Q: Which surface of the target, an ester cyclase from Oxalobacteraceae, does this 66-residue minibinder cover?

Target sequence: MRAIDNVARNKAVVRKLYEECFNQANLALLDELIAPDFVGSKGEQGPREFAATVVSVQTGFPGVQFRIEDLFGEGDRIAVRWTFTAAHGGPFAGVPPSNVQVTQQGNVIYQLRDGQIIRAWLQLDRLGVLQQIGVMPPSFAAPRPVAVAA

Starting binder: MTEKEKEYAKRFLAAFARSLKAIEEDNGIDEFTPEELFEAFKRMRPVIAKYFGRDISDEEVLSFIQ

In silico complex, binder last:
Amino acid sequence: MRAIDNVARNKAVVRKLYEECFNQANLALLDELIAPDFVGSKGEQGPREFAATVVSVQTGFPGVQFRIEDLFGEGDRIAVRWTFTAAHGGPFAGVPPSNVQVTQQGNVIYQLRDGQIIRAWLQLDRLGVLQQIGVMPPSFAAPRPVAVAA
Amino acid sequence: MTEKEKEYAKRFLAAFARSLKAIEEDNGIDEFTPEELFEAFKRMRPVIAKYFGRDISDEEVLSFIQ
Repeated sequence: MRAIDNVARNKAVVRKLYEECFNQANLALLDELIAPDFVGSKGEQGPREFAATVVSVQTGFPGVQFRIEDLFGEGDRIAVRWTFTAAHGGPFAGVPPSNVQVTQQGNVIYQLRDGQIIRAWLQLDRLGVLQQIGVMPPSFAAPRPVAVAA
Repeated sequence: MTEKEKEYAKRFLAAFARSLKAIEEDNGIDEFTPEELFEAFKRMRPVIAKYFGRDISDEEVLSFIQ
């Protein structure tokens, strides 16, 4: 098993995904960066279904720029924390454009094989985006306590 | 509402329902209550109205939830 240089290579793949593919709207790169057998955390399959998620964000937030806040790895895994701030200038998540400025943060673990992404585990605050847009209340009366790390 | 507006509103509501389901899954919420859903759709009304360039009645919004 060759693990020694894979982290540096894999970090470069993930950096290219954000900086060249997402931020420059060069979705043709997804066929290079995303494996044909990719499976996402919600069951997305292959580069085409991965792309649909990205297109949804780019449609809702034209000109969106993802900023990598943290990027590190171990073995065949790369962890990313990213942010963006953009205006809600197109349809997103079933909401017509509101022109409200939105800030979003996400955490993703990518698993790679031979320089391609085969898995992604994404966590982001989908509720918070809708709250910022104003279509969800600032708080919901629901018994869902946030787990606190010991 | 025109037939075109009704069809467009249905697409928005379907996409919004998928977003709510993803939020439930992300947050370990079994299901939003009817009151929570009604509040969200009330907040959607002025956004939809602005998009169509006309007022949207509460009755029109409720008809799309059905």

A: Mostly loops, largely nonpolar and rich in proline. One runs from P91 to S98 and another from G134 to F140. A target helix adds R126, L127 and L130, and a further loop supplies K42. The binder meets this surface mainly with its first two helices. All structures and effects on binding described here are computed, not measured. Each mutant is compared with the template, meaning the best design so far.

Q: What does F12M/A22E do to the starting binder?

A: Both positions are in helix 1, where F12 rests on target G94 and P96, and A22 on target R126. The mutant is predicted to bind more tightly and becomes the template. M12 keeps the P96 contact, while E22 forms a salt bridge with R126. Pairing an acid with that arginine plausibly helps, although the effects of the two mutations cannot be separated.

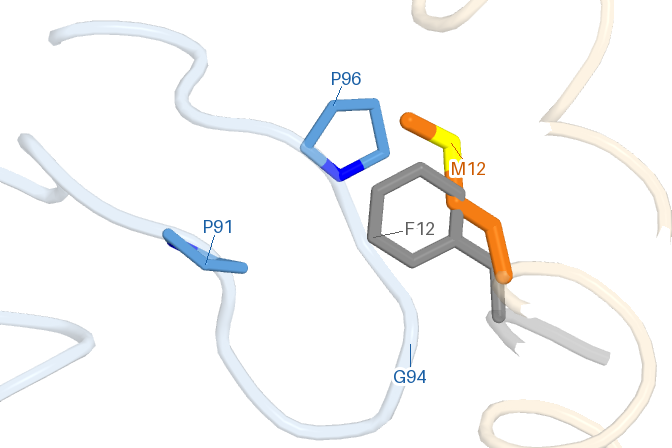
F12M beside target P91, G94 and P96, with the old side chain gray, the new one orange and target residues blue. Dashes in these pictures mark polar contacts in a single prediction; the text goes by what most predictions agree on, which may be fewer bonds.

Q: What about I48L, in helix 2?

A: I48 only grazes target P96. Predicted binding is essentially unchanged, so the template stays. L48 sits more closely against the proline, but exchanging these similarly greasy isomers seems to matter little.

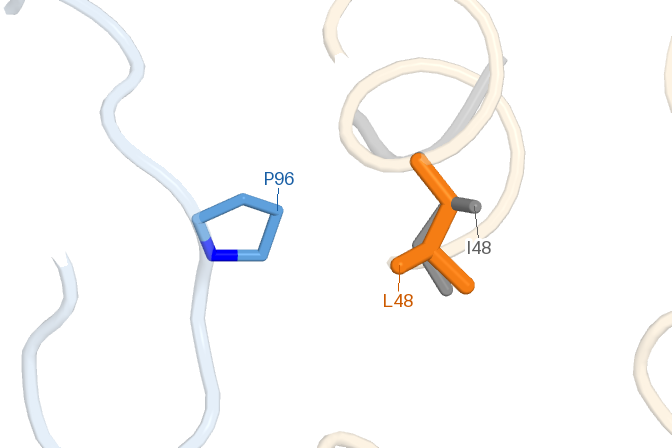
I48L beside target P96.

Q: How does M44L/G53K fare?

A: M44, in helix 2, lies against target V95 and V135, while G53 is in a loop with no lasting target contact. This mutant comes out far behind in the prediction. L44 keeps V95 but loses V135, K53 stays free of the target, and binder E22 gains packing against R126. Position 44 is the likelier cause, though replacing a loop glycine can also strain a backbone.

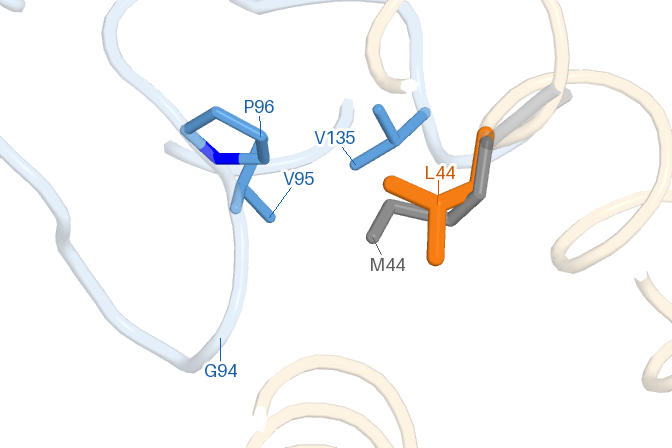
M44L with target G94, V95, P96 and V135.

Q: And M44L alone?

A: Replacing only the methionine that touches target V95 and V135 is expected to reduce affinity sharply, so G53K is not needed for the loss. L44 reaches both valines here, which leaves the result unexplained by contacts. Perhaps the flexible, unbranched methionine fits between them in a way that branched leucine cannot.

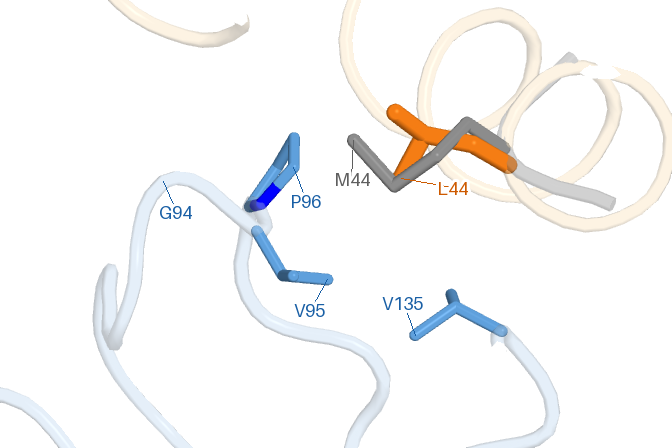
M44L alone, with target G94, V95, P96 and V135.

Q: What happens with A15W?

A: A15, in helix 1, just brushes target A93 and G94. The modelled interface improves, and this becomes the template. W15 spreads over target P91, F92, A93 and G94. Binder M12 and F16 also gain contact with G94, while V47 loosens from target P96. The broad indole ring probably covers a stretch of loop that alanine is too small to reach.

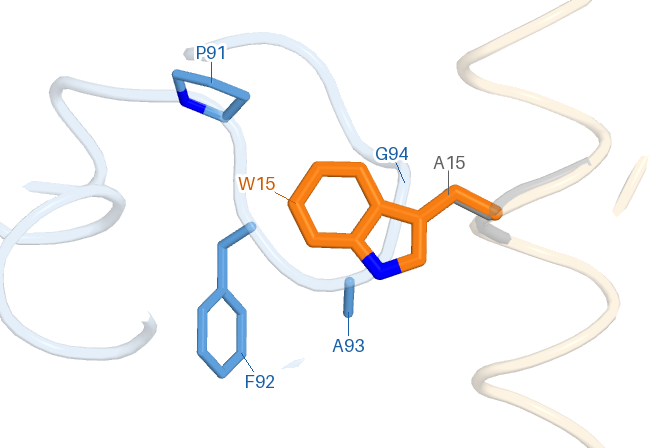
A15W with target P91, F92, A93 and G94.

Q: What is the effect of I65M?

A: I65 lies in a loop near the binder's C-terminus and makes no persistent contact with the target. The mutant is a poorer predicted binder and is dropped. M65 makes none either, so the interface offers no explanation; an effect on the binder's own fold is possible.

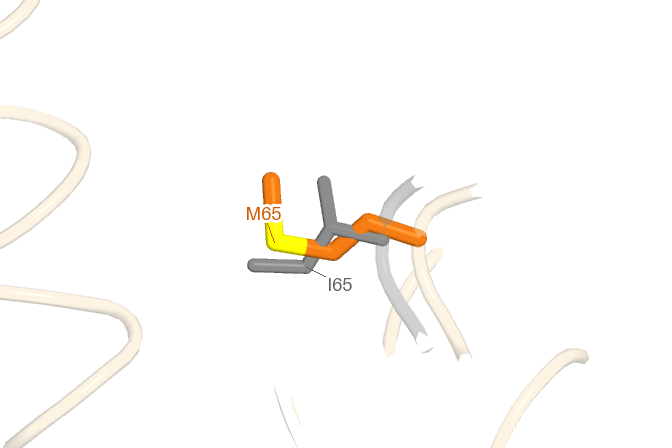
I65M, with no target residue near enough to be drawn.

Q: And W15G/M44L?

A: W15 covers target P91 through G94, and M44 meets target V95 and V135. The mutant is predicted to bind much more weakly. It cannot be placed reliably on the target, so its contacts are unknown. M44L is already costly alone, and removing the indole may add to that.

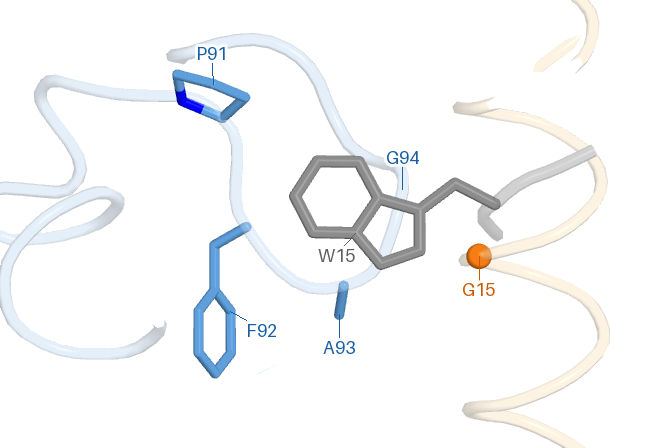
W15G with target P91, F92, A93 and G94.

Q: How does A40I turn out?

A: A40, in helix 2, lightly touches target V135 and M136. The mutant comes out behind in the prediction. I40 does press against M136, and binder E22 gains packing with target R126, but binder R43 loses its hydrogen bond to the backbone of target G134. The bulkier, branched side chain may disturb the fit of its neighbours.

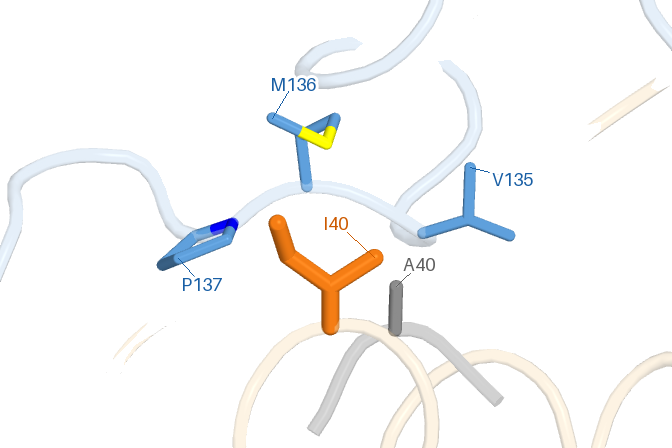
A40I with target V135, M136 and P137.

Q: What does W15F/V47M do?

A: W15 lies across target P91 through G94, while V47, in helix 2, skims target V95, P96, S98 and V135. The modelled interface deteriorates. M47 settles against P96 and S98, and binder E25 gains a salt bridge with target K42, but F15 scarcely reaches A93 and G94. Binder S19 also loses its hydrogen bond to A93, and F16 and R43 lose some packing. The smaller ring may be an inadequate substitute for indole, though M47 could share the blame.

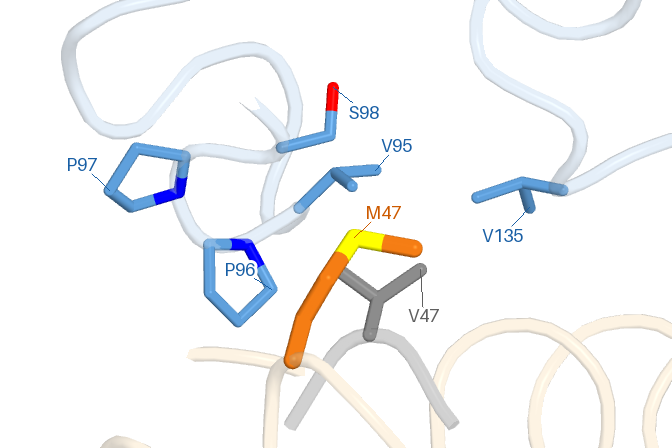
V47M with target V95, P96, P97, S98 and V135.

Q: What about Y8F/E22Y, both in helix 1?

A: Y8 has only a glancing contact with target P91, and E22 forms the salt bridge with target R126. The result is a far poorer predicted binder, with no dependable placement on the target. Tyrosine cannot supply the negative charge that pairs with R126, a plausible cause, but loss of the Y8 hydroxyl is not tested separately.

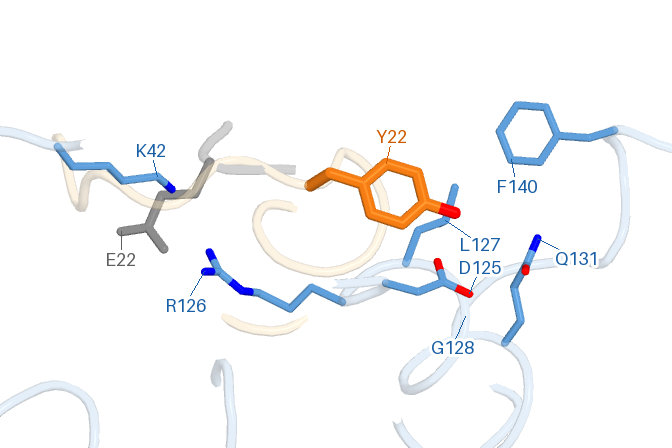
E22Y, laid onto the template's pose, with target K42, D125, R126, L127, G128, Q131 and F140.

Q: How does I23V/E39D compare?

A: I23, in helix 1, contacts target R126, L127 and L130, and E39, in helix 2, leans on target P137. The pair is expected to enhance affinity and is carried into the template. V23 keeps R126 and L127 but not L130, and D39 hardly reaches P137. Binder E22 gains packing against R126, while R43 loses its hydrogen bond to target G134. These contacts do not readily explain the gain; the shorter side chains may let the helices seat more comfortably.

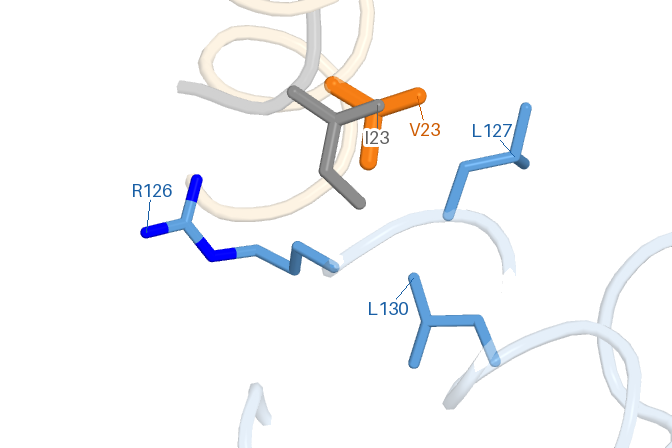
I23V with target R126, L127 and L130.

Q: What comes of W15G/E31P?

A: W15 spans target P91 through G94, whereas loop residue E31 has no stable target contact. This mutant falls far behind in the prediction. G15 only grazes A93 and G94, P31 does not engage the target, and binder M12 loses target P91, G94 and V95. The tryptophan may both cover the loop and support M12, although the proline could have its own cost.

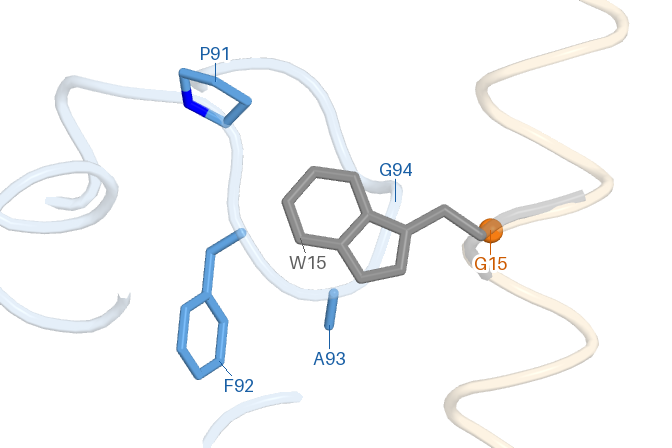
W15G beside target P91, F92, A93 and G94.

Q: And W15G/V47A?

A: The same tryptophan on target P91 through G94 is replaced, along with the valine that skims target V95, P96, S98 and V135. Much weaker binding is predicted. A47 contacts P96, but G15 again makes only faint contact, binder M12 loses P91 and V95, and F16 loses G94. A similar result with a different partner mutation points toward the missing indole.

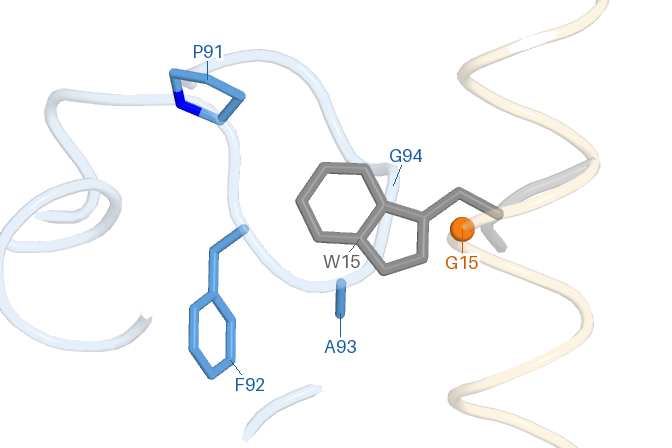
W15G against the target loop residues P91, F92, A93 and G94.

Q: What about K42G/M44L, in the binder's helix 2?

A: Binder K42, distinct from the target's K42, has no regular target contact, while M44 touches target V95 and V135. The modelled interface deteriorates greatly. G42 stays off the target and L44 retains both valines, but binder M12 loses target V95 and P96. This fits the earlier cost of leucine, and glycine may also destabilize the helix.

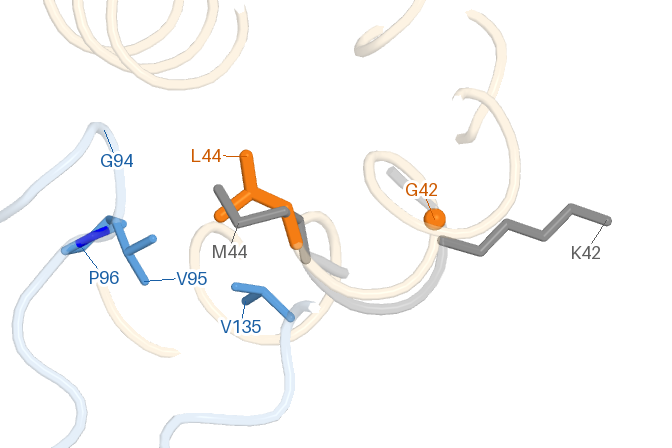
K42G/M44L with target G94, V95, P96 and V135.

Q: How does W15G/S19M do?

A: W15 covers target P91 through G94. S19, a helical turn away, touches target A93 and hydrogen bonds to its backbone. The combination is expected to reduce affinity greatly. M19 reaches target F92, A93, R126 and L130, and binder F16 gains a backbone hydrogen bond with A93. However, the serine's bond is gone, G15 hardly meets the loop, and binder M12 and F16 lose packing there. The methionine apparently cannot make up for what is removed.

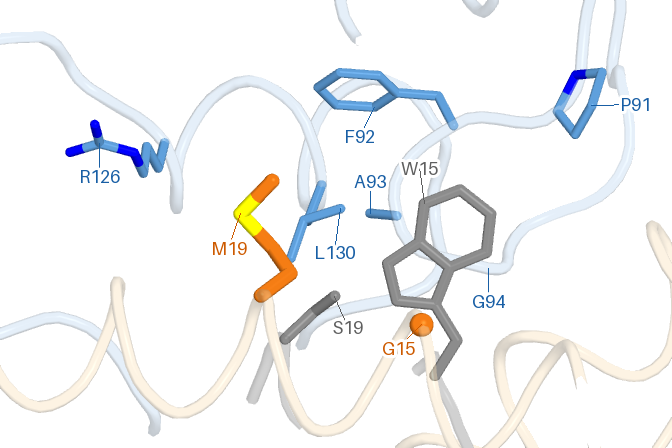
W15G/S19M with target P91, F92, A93, G94, R126 and L130.

Q: What is predicted for D39E/M44L?

A: D39 is in marginal contact with target P137, and M44 sits against target V95 and V135. The mutant comes out far behind in the prediction. E39 finds no steady partner on the target, and L44 still touches both valines. Given its effect alone, leucine's shape is again the likeliest cause.

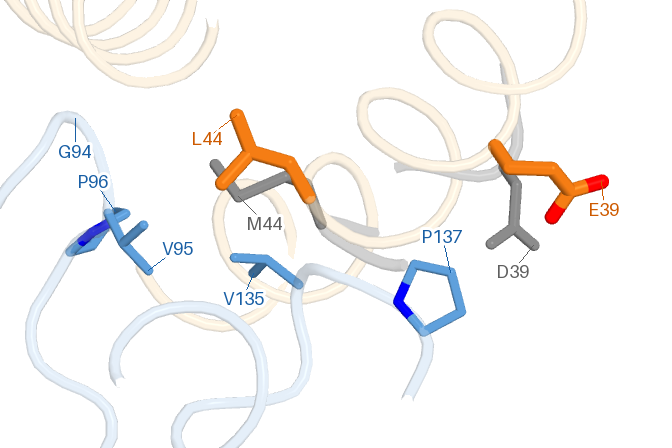
D39E/M44L with target G94, V95, P96, V135 and P137.

Q: And S19M/I48L?

A: S19 hydrogen bonds to the backbone of target A93, and in this template I48 rests on target P96. This is a much poorer predicted binder. M19 contacts target A93, R126 and L130 without the hydrogen bond, and L48 keeps P96. Binder F16 gains L130, but M12 loses P96 and N27 loses target L127. Since I48L is about neutral in an earlier template, S19M is the main suspect, through its bulk or its lack of a hydroxyl.

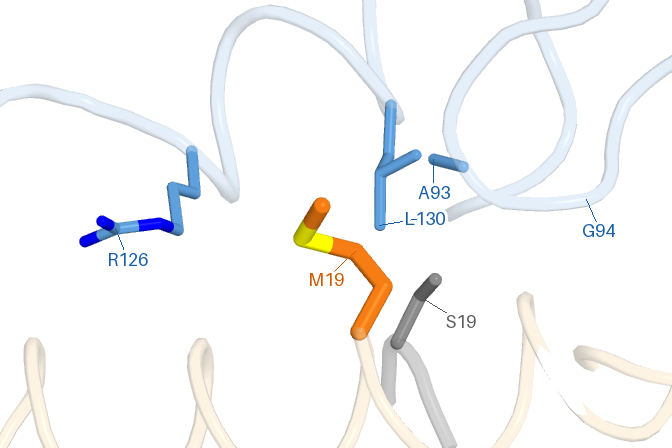
S19M with target A93, G94, R126 and L130.

Q: What does K50T do?

A: K50, in helix 2, just brushes target S98. The mutant comes out about level in the prediction, and the template is retained. T50 has no sustained target contact, suggesting that this peripheral position contributes little.

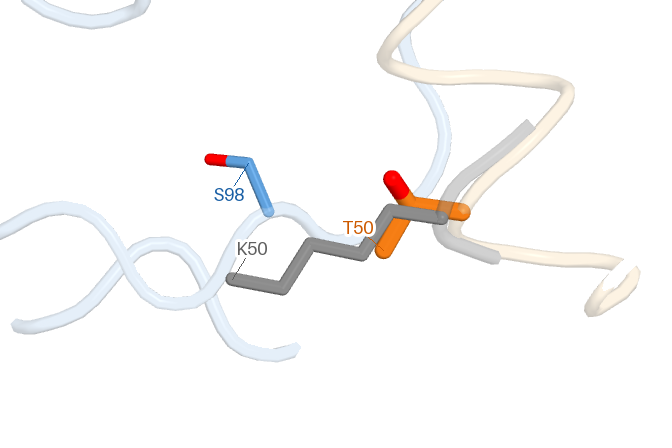
K50T beside target S98.

Q: Which design is best overall?

A: The one carrying F12M/A15W/A22E/I23V/E39D. It is predicted to bind far more tightly than the starting binder, and its interface is modelled with confidence.

Final binder: MTEKEKEYAKRMLAWFARSLKEVEEDNGIDEFTPEELFDAFKRMRPVIAKYFGRDISDEEVLSFIQ

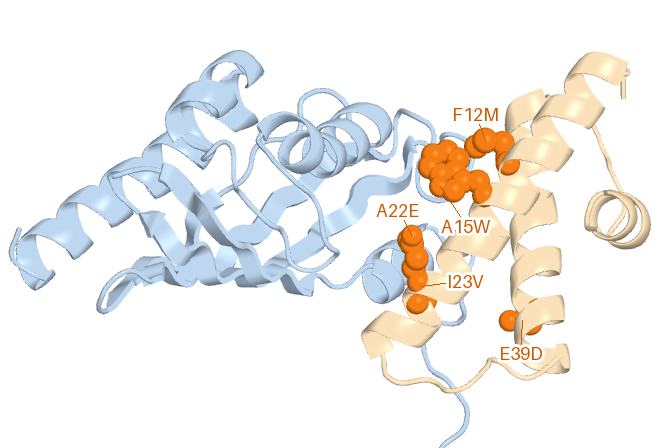
The whole final complex, with the target pale blue, the binder pale orange and side chains that differ from the start as orange spheres.

Q: What does this target want from a binder?

A: The predictions favor broad nonpolar cover of the target's P91 to P96 stretch, with tryptophan at binder position 15 flanked by M12 and F16. They favor a small hydrogen bond donor, serine, at 19 for the backbone of target A93, and methionine at 44 against target V95 and V135. Acidic side chains suit the basic patch, where binder E22 pairs with target R126, and D26 with target K42 and R126. Beside them, a compact V23 meets target R126 and L127, though its predicted benefit cannot be separated from that of D39.

Binder L20, F32, E36 and R43 cover the target loop from V135 to F140, and Y51 lies on target P96 and P97, but like F16 and D26 these are never varied. The predictions argue against leucine at 44, isoleucine at 40 and methionine at 65. On the evidence of paired mutations, they also disfavor shrinking W15, placing methionine at 19 or trading E22 for tyrosine. They appear to reward a side chain's fit more than its reach, since several mutants gain contacts and still come out behind.